# Swapping side chains on a minibinder for a bacterial repeat protein

Our target was a tetratricopeptide repeat protein from Erysipelothrix aquatica.

Target sequence: MNHFETEISQTRQLLESRAYNQAHHFVSQLIVQNPYAAIPQNLLAVVLDAMGDSELALIHFRIAWILEPQSRVVNYNLSLLDSHFRTKKYALTPADCAVEHTLSSVRLEKHGNVSIIVPIHRSPSLFNR

Starting binder: MSKEEKIKLLLAALKATIEAFFDAPKDRPIFDDEEDKKLIKEVKKDIGELYKKAKKKEKKLKS

In silico complex, binder last:
């Protein structure tokens, strides 16, 4: 029952128009209304990164991960944040996950028993020093 | 939206997140890795610090 299709679309439109404060407020309302849902936290993290608050974004990606550890979208975004080879395009839906499926499948085959141990959710916090 | 209303919304979102972390999870995954348990503690601390900072900002706007 955690369908956020309309809300994700609205967040995407606000991000595309660079209305970051409006996106932040919109998603904050989603969190208040749906505090157990991972999707609103993932949306807030994407908005925060677009605003330049990448350390704060990491906290919210980790919150989303704790709420839904098997989320493909959240795990994909955490992998992008840790990667030196950043594409700068975080996913809002599973369809947004980059179509380097061959690399993901190869990564799954190469790291089948260790791919789940992703060090990125253990990256330094906002106050790592 | 006024600055005070914006900060109140931020505080409400952070408080809702904190309360979700302390409630007994329904059908939530079990975290059996000690490294993941440590991460959860760190995230809870980070959220608490964010809440305290937002509360400070709210106080400044009222004074």
């Amino acid at each position: 029952m955690n369908h956020f299709e309309t809300e994700i679309s609205q967040t995407r439109q606000l991000l595309e128009s660079r209305a970051y404060n409006q996106a932040h407020h919109f998603v904050s309302q989603l969190i208040v209304q749906n505090p157990y849902a991972a999707i609103p936290q993932n949306l807030l993290a994407v908005v925060l990164d677009a605003m330049g608050d990448s350390e704060l974004a990491l906290i919210h990606f980790r919150i989303a991960w704790i709420l839904e550890p098997q989320s493909r979208v959240v795990n994909y975004n955490l992998s992008l944040l840790d990667s030196h080879f950043r594409t700068k395009k975080y996913a809002l839906t599973p369809a947004d996950c980059a179509v380097e499926h061959t690399l993901s499948s190869v990564r799954l085959e190469k790291h089948g028993n260790v791919s789940i141990i992703v060090p990125i959710h253990r990256s330094p916090s906002l106050f790592n020093r | 939206m006024s600055k005070e209303e914006k900060i109140k919304l931020l505080l409400a979102a952070l408080k809702a997140t904190i309360e979700a972390f302390f409630d007994a999870p329904k059908d939530r995954p079990i975290f059996d890795d000690e490294e993941d348990k440590k991460l959860i503690k760190e995230v809870k601390k980070d959220i608490g610090e964010l809440y305290k900072k937002a509360k400070k900002k709210e106080k400044k706007l009222k004074s």

Every structure and binding verdict here came from computation rather than experiment.

## 1. p.Arg28Tyr and p.Asp36Pro

With p.Arg28Tyr and p.Asp36Pro, predicted binding was far looser than for the parent, our best design so far, here the starting binder. In the binder's loop, Tyr28 gained packing against the target's Tyr36 and Leu67. But in helix 2, proline lost everything Asp36 had offered the target: packing on Trp65, a hydrogen bond to His121 and a salt bridge to Arg122. Proline may also have strained the helix.

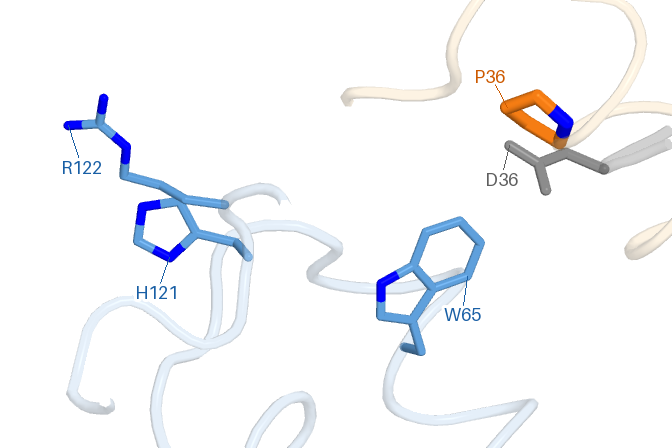
Binder p.Asp36Pro beside target Trp65, His121 and Arg122, with the old side chain gray, the new one orange and target residues blue. These views use one predicted model apiece and draw its polar contacts as dashes; the text follows the consensus of the predictions, so the two can differ.

## 2. p.Ala20Gly and p.Asp46Pro

Once p.Ala20Gly and p.Asp46Pro went in, the binder was predicted to hold far more loosely. Ala20 had rested on the target's Pro35 and Tyr36, and Asp46 on its Ile59, but the mutant could not be placed reliably. Glycine and proline both tend to destabilize helices, so either could have been responsible.

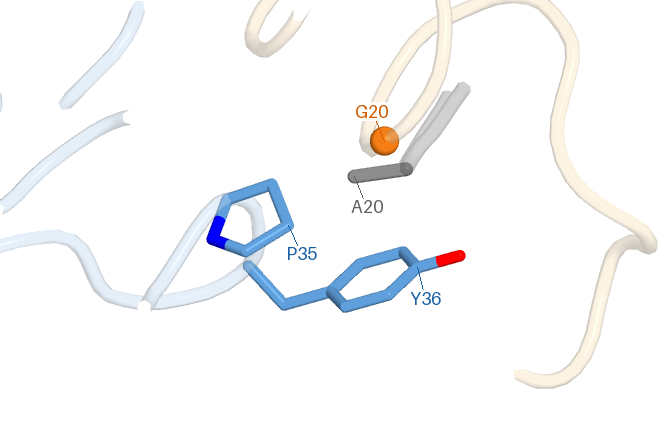
Binder p.Ala20Gly with target Pro35 and Tyr36.

## 3. p.Ala12Val and p.Asp36Tyr

Computed against the parent, p.Ala12Val with p.Asp36Tyr was strongly negative for binding. Ala12 had only grazed the target's Val32, while Asp36 had paired with its Arg122. No dependable complex emerged, perhaps because tyrosine added bulk, or because branched valine suits helices less well than alanine.

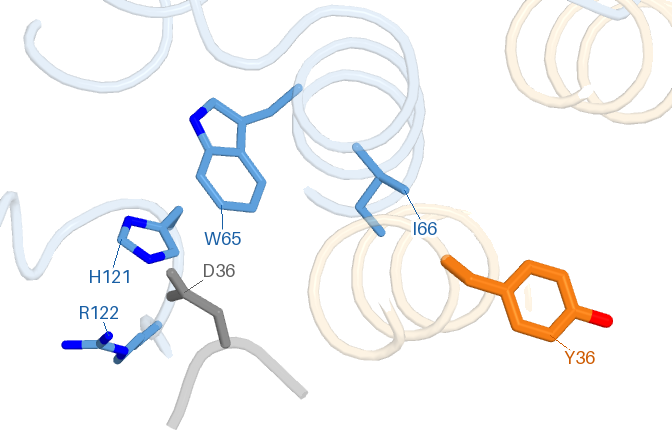
Binder p.Asp36Tyr, overlaid on the parent's pose, with target Trp65, His121 and Arg122.

## 4. p.Ala20Trp and p.Phe31Trp

The predicted outcome of p.Ala20Trp and p.Phe31Trp was a large loss of engagement. Ala20 had sat against the target's Pro35 and Tyr36, and the loop residue Phe31 against its Trp65, Ile66 and Pro69. The mutant's placement was uncertain, and crowding by either tryptophan was plausible.

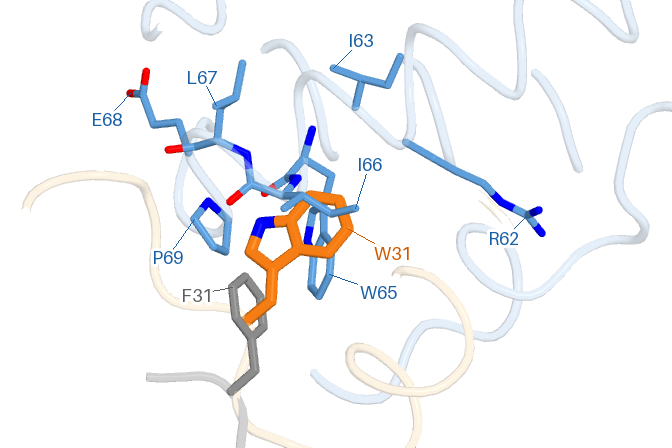
Binder p.Phe31Trp, overlaid on the parent's pose, near target Trp65, Ile66 and Pro69.

## 5. p.Lys6Arg and p.Leu39Glu

For p.Lys6Arg and p.Leu39Glu, the computed call was much weakened binding. Lys6 had leaned on the target's His25, and Leu39 on its Arg62, Trp65 and His121. Arginine kept the charge, whereas glutamate made a greasy contact charged. That seemed the likelier problem, though we had no trustworthy pose to inspect.

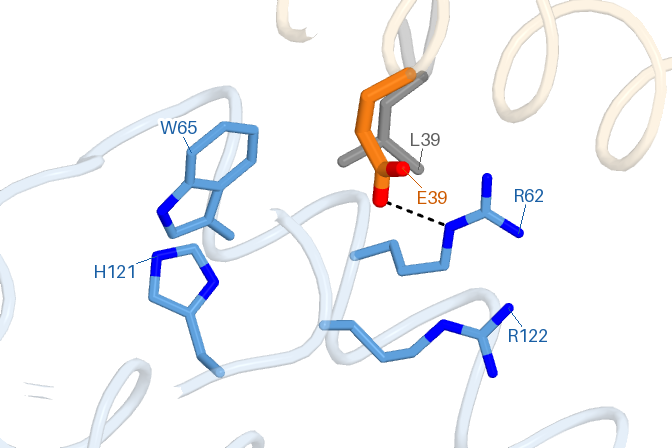
Binder p.Leu39Glu with target Arg62, Trp65, His121 and Arg122.

## 6. p.Phe31Trp and p.Leu50Phe

As for p.Phe31Trp with p.Leu50Phe, this mutant was predicted to bind far more loosely. Both swaps enlarged existing contacts: Phe31 on the target's Trp65, Ile66 and Pro69, and Leu50 on its Leu56 and Ile59. The model found no convincing arrangement. Trp31 had now appeared in two large losses, though never alone.

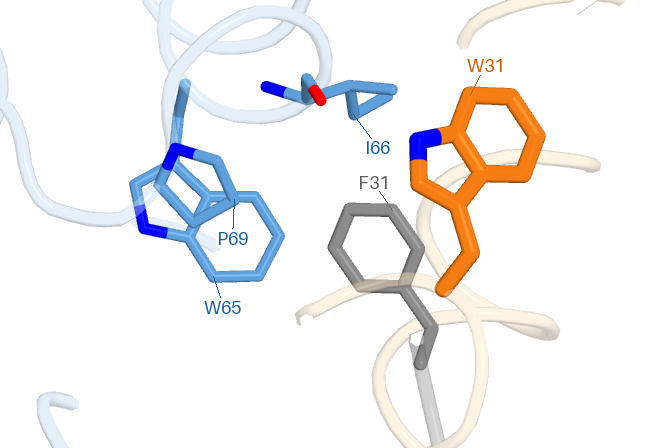
Binder p.Phe31Trp, overlaid on the parent's pose, with target Trp65, Ile66 and Pro69.

## 7. p.Met1Pro and p.Phe31Ala

Once it carried p.Met1Pro and p.Phe31Ala, the binder was expected to bind more loosely. Pro1 lost methionine's contact with the target's His25, Ala31 lost all the ring's packing, and the binder's Pro29 left target Pro69. With tryptophan possibly too large and alanine too small, phenylalanine looked well sized.

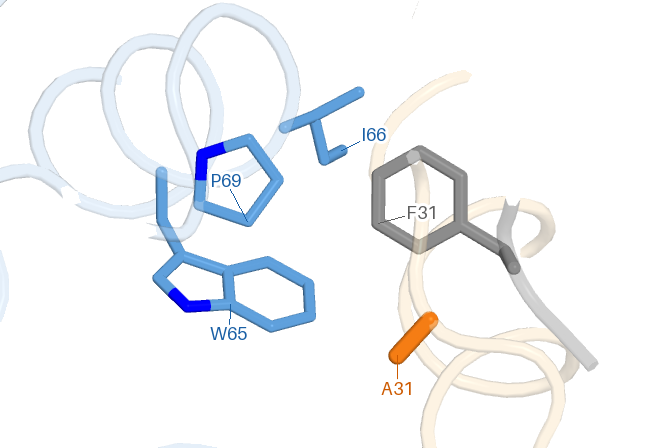
Binder p.Phe31Ala with target Trp65, Ile66 and Pro69.

## 8. p.Met1Leu and p.Ile40Leu

Computed against the parent, p.Met1Leu with p.Ile40Leu came out strongly negative for binding. Met1 had touched the target's His25, and Ile40, in helix 2, its Ile66. Both replacements stayed hydrophobic and similar in size, yet no reliable pose survived. The contacts did not explain this.

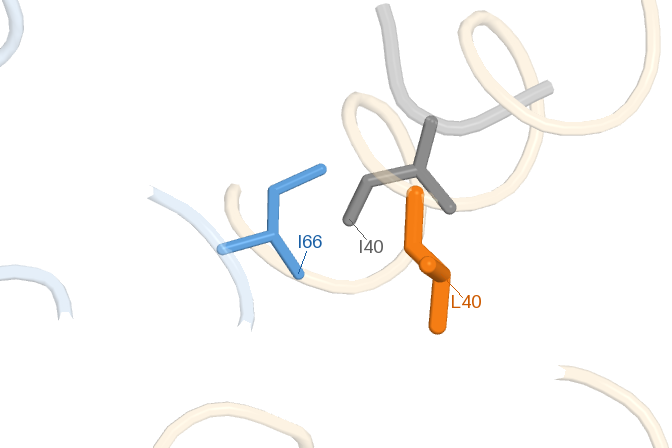
Binder p.Ile40Leu with target Ile66.

## 9. p.Phe22Asp and p.Asp27Asn

The outcome of p.Phe22Asp and p.Asp27Asn was essentially no change in predicted engagement, so we kept the parent. Neither helix 1 position held the target before or after. Nearby, the binder's Ile30 replaced Pro29 against target Pro69, and its Phe21 left target Leu67, apparently at little net cost.

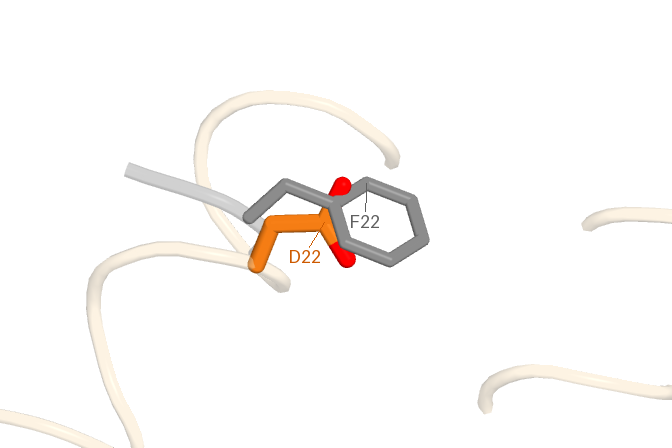
Binder p.Phe22Asp, with no target residue close enough to draw.

## 10. p.Lys6Val and p.Gly48Leu

For p.Lys6Val and p.Gly48Leu, the computed call was improved binding, and this mutant became the parent. Val6 packed on the target's His25 just as lysine had, and position 48 made no lasting contact either way. Leucine may have steadied helix 2, or valine may have fitted more neatly; we could not separate them.

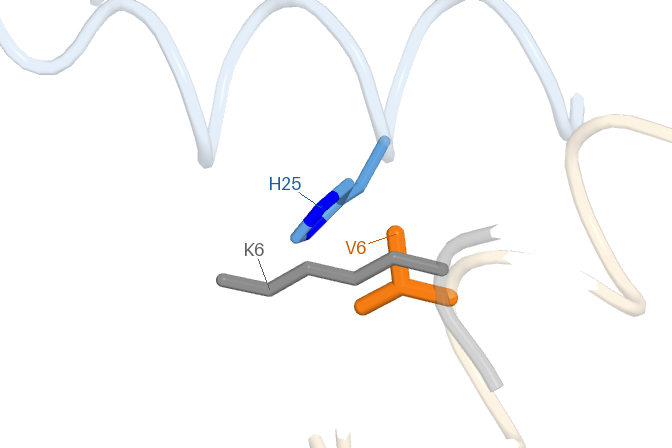
Binder p.Lys6Val with target His25.

## 11. p.Leu10Thr and p.Lys37Gly

With p.Leu10Thr and p.Lys37Gly, predicted binding was far looser. Position 10 only brushed the target's His24 with either side chain, and position 37 never held the target. Yet the binder's Pro29 left target Pro69, and its Phe31 left target Trp65. Glycine may have loosened helix 2 and the adjoining loop.

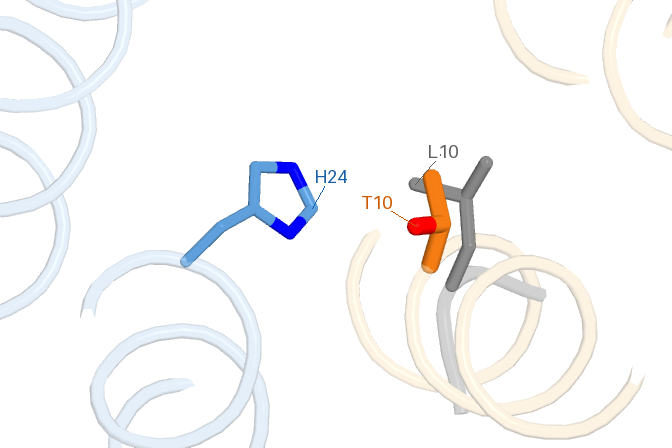
Binder p.Leu10Thr with target His24.

## 12. p.Pro25Val and p.Asp33Lys

Once p.Pro25Val and p.Asp33Lys were introduced, the binder was predicted to bind more tightly, giving us a new parent. The swaps themselves shed contacts: Val25 traded proline's packing on target Tyr36 for a glancing touch on target Ile66, and Lys33 lost aspartate's salt bridge to target Arg122.

Around them, the binder's Asp23 gained packing and a hydrogen bond with target Tyr36, Ile30 took over from Pro29 on target Pro69, and Phe21 left target Ile63 and Leu67. The gain may have come from this region resettling.

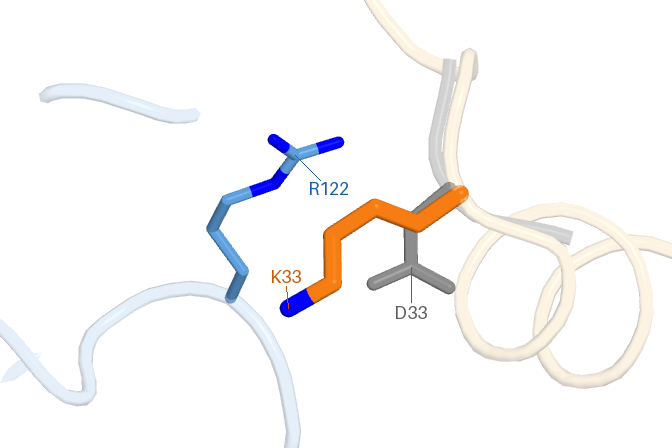
Binder p.Asp33Lys with target Arg122, the old binder overlaid on the new pose.

## 13. p.Leu10Thr and p.Arg28Lys

Computed against this parent, p.Leu10Thr with p.Arg28Lys was about flat for binding, and was not kept. Thr10 again skimmed the target's His24. Lys28 preserved arginine's hydrogen bond to the backbone of target Leu67 but lost its packing on target Pro69. Threonine's apparent tolerance pointed toward Gly37 in mutant 11, although the parents differed.

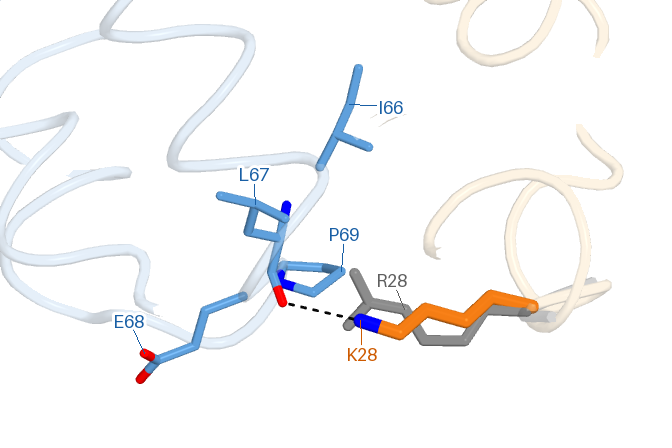
Binder p.Arg28Lys near target Leu67 and Pro69.

## 14. p.Thr17Val and p.Lys33Arg

The predicted outcome of p.Thr17Val and p.Lys33Arg was a loss of engagement. Valine kept threonine's packing on the target's Ile63 but, lacking a hydroxyl, lost the hydrogen bond to its Gln41. The binder's Ala13 also slipped off target Ser28, while position 33 stayed out of steady contact. The missing bond was a plausible cause.

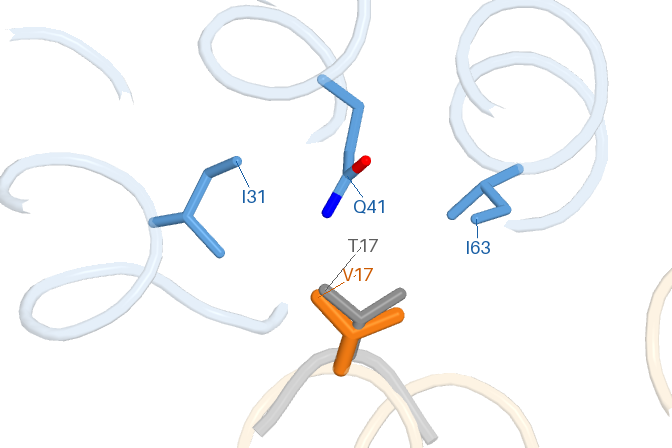
Binder p.Thr17Val with target Ile31, Gln41 and Ile63.

## 15. p.Lys33Arg and p.Asp36Lys

For p.Lys33Arg and p.Asp36Lys, the computed call was weakened binding. Asp36 by now only grazed the target's Trp65; Lys36 packed against it, and Arg33 again held nothing. Added positive charge near target Arg122 may have been unfavorable, but Arg33, shared with the previous mutant, remained a suspect in both.

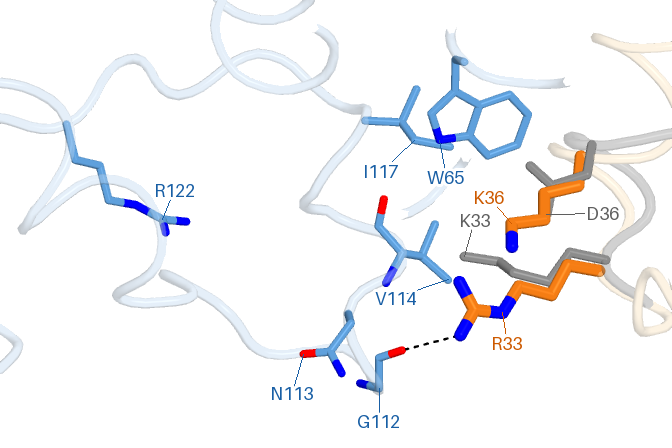
Binder p.Asp36Lys and p.Lys33Arg near target Trp65 and Arg122.

## 16. p.Ala13Val and p.Val43Ile

With p.Ala13Val and p.Val43Ile, the binder was predicted to bind much like the parent, which stayed. Val13 kept alanine's contacts with the target's Ser28 and Ile31. Ile43 retained target Arg62 and Ile66 but lost Ile63, and the binder's Val6 left target His25. The extra bulk bought no new partners.

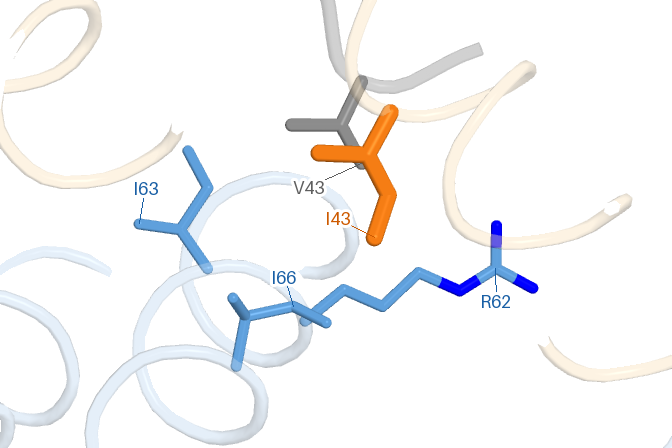
Binder p.Val43Ile with target Arg62, Ile63 and Ile66.

## What the target favored

The best design was mutant 12, carrying p.Lys6Val, p.Gly48Leu, p.Pro25Val and p.Asp33Lys. Its interface was confidently modelled, and its predicted binding was far better than at the start.

Final binder: MSKEEVIKLLLAALKATIEAFFDAVKDRPIFDKEEDKKLIKEVKKDILELYKKAKKKEKKLKS

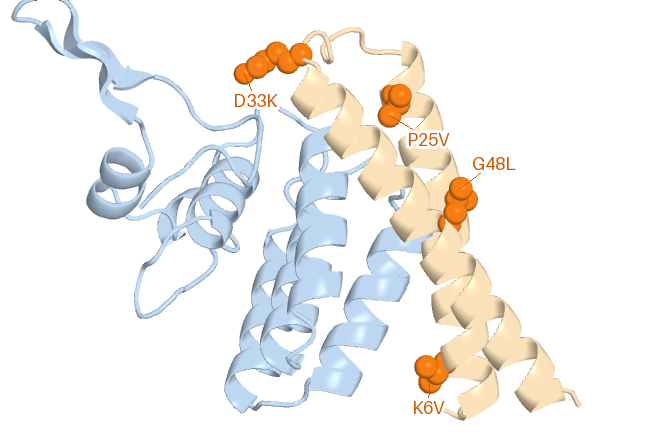
The final complex, with the target pale blue, the binder pale orange and the changed side chains as orange spheres.

The predictions favored a mostly hydrophobic interface. Along binder helix 1, Met1, Val6 and Leu9 met target His25, Ala13 lay on target Ser28 and Ile31, and small Ala20 sat against target Pro35 and Tyr36. The binder's Phe21, Phe31, Leu39, Val43, Ile47 and Leu50 covered the target's stretch from Leu56 to Ile66, with Ile30 on target Pro69.

Polar contacts completed the modelled fit: the hydroxyl of binder Thr17 to target Gln41, binder Asp23 to target Tyr36, binder Arg28 to the target's Leu67 backbone, and a salt bridge from binder Glu42 to target Arg62. The early salt bridges to target Arg122 appeared dispensable.

Because swaps always came in pairs, the cautions were inferences. The predictions favored keeping phenylalanine at binder position 31, threonine at 17, aspartate at 36 and a nonpolar side chain at 39, while avoiding larger aromatics at 20 and 50 and new glycines or prolines in the helices.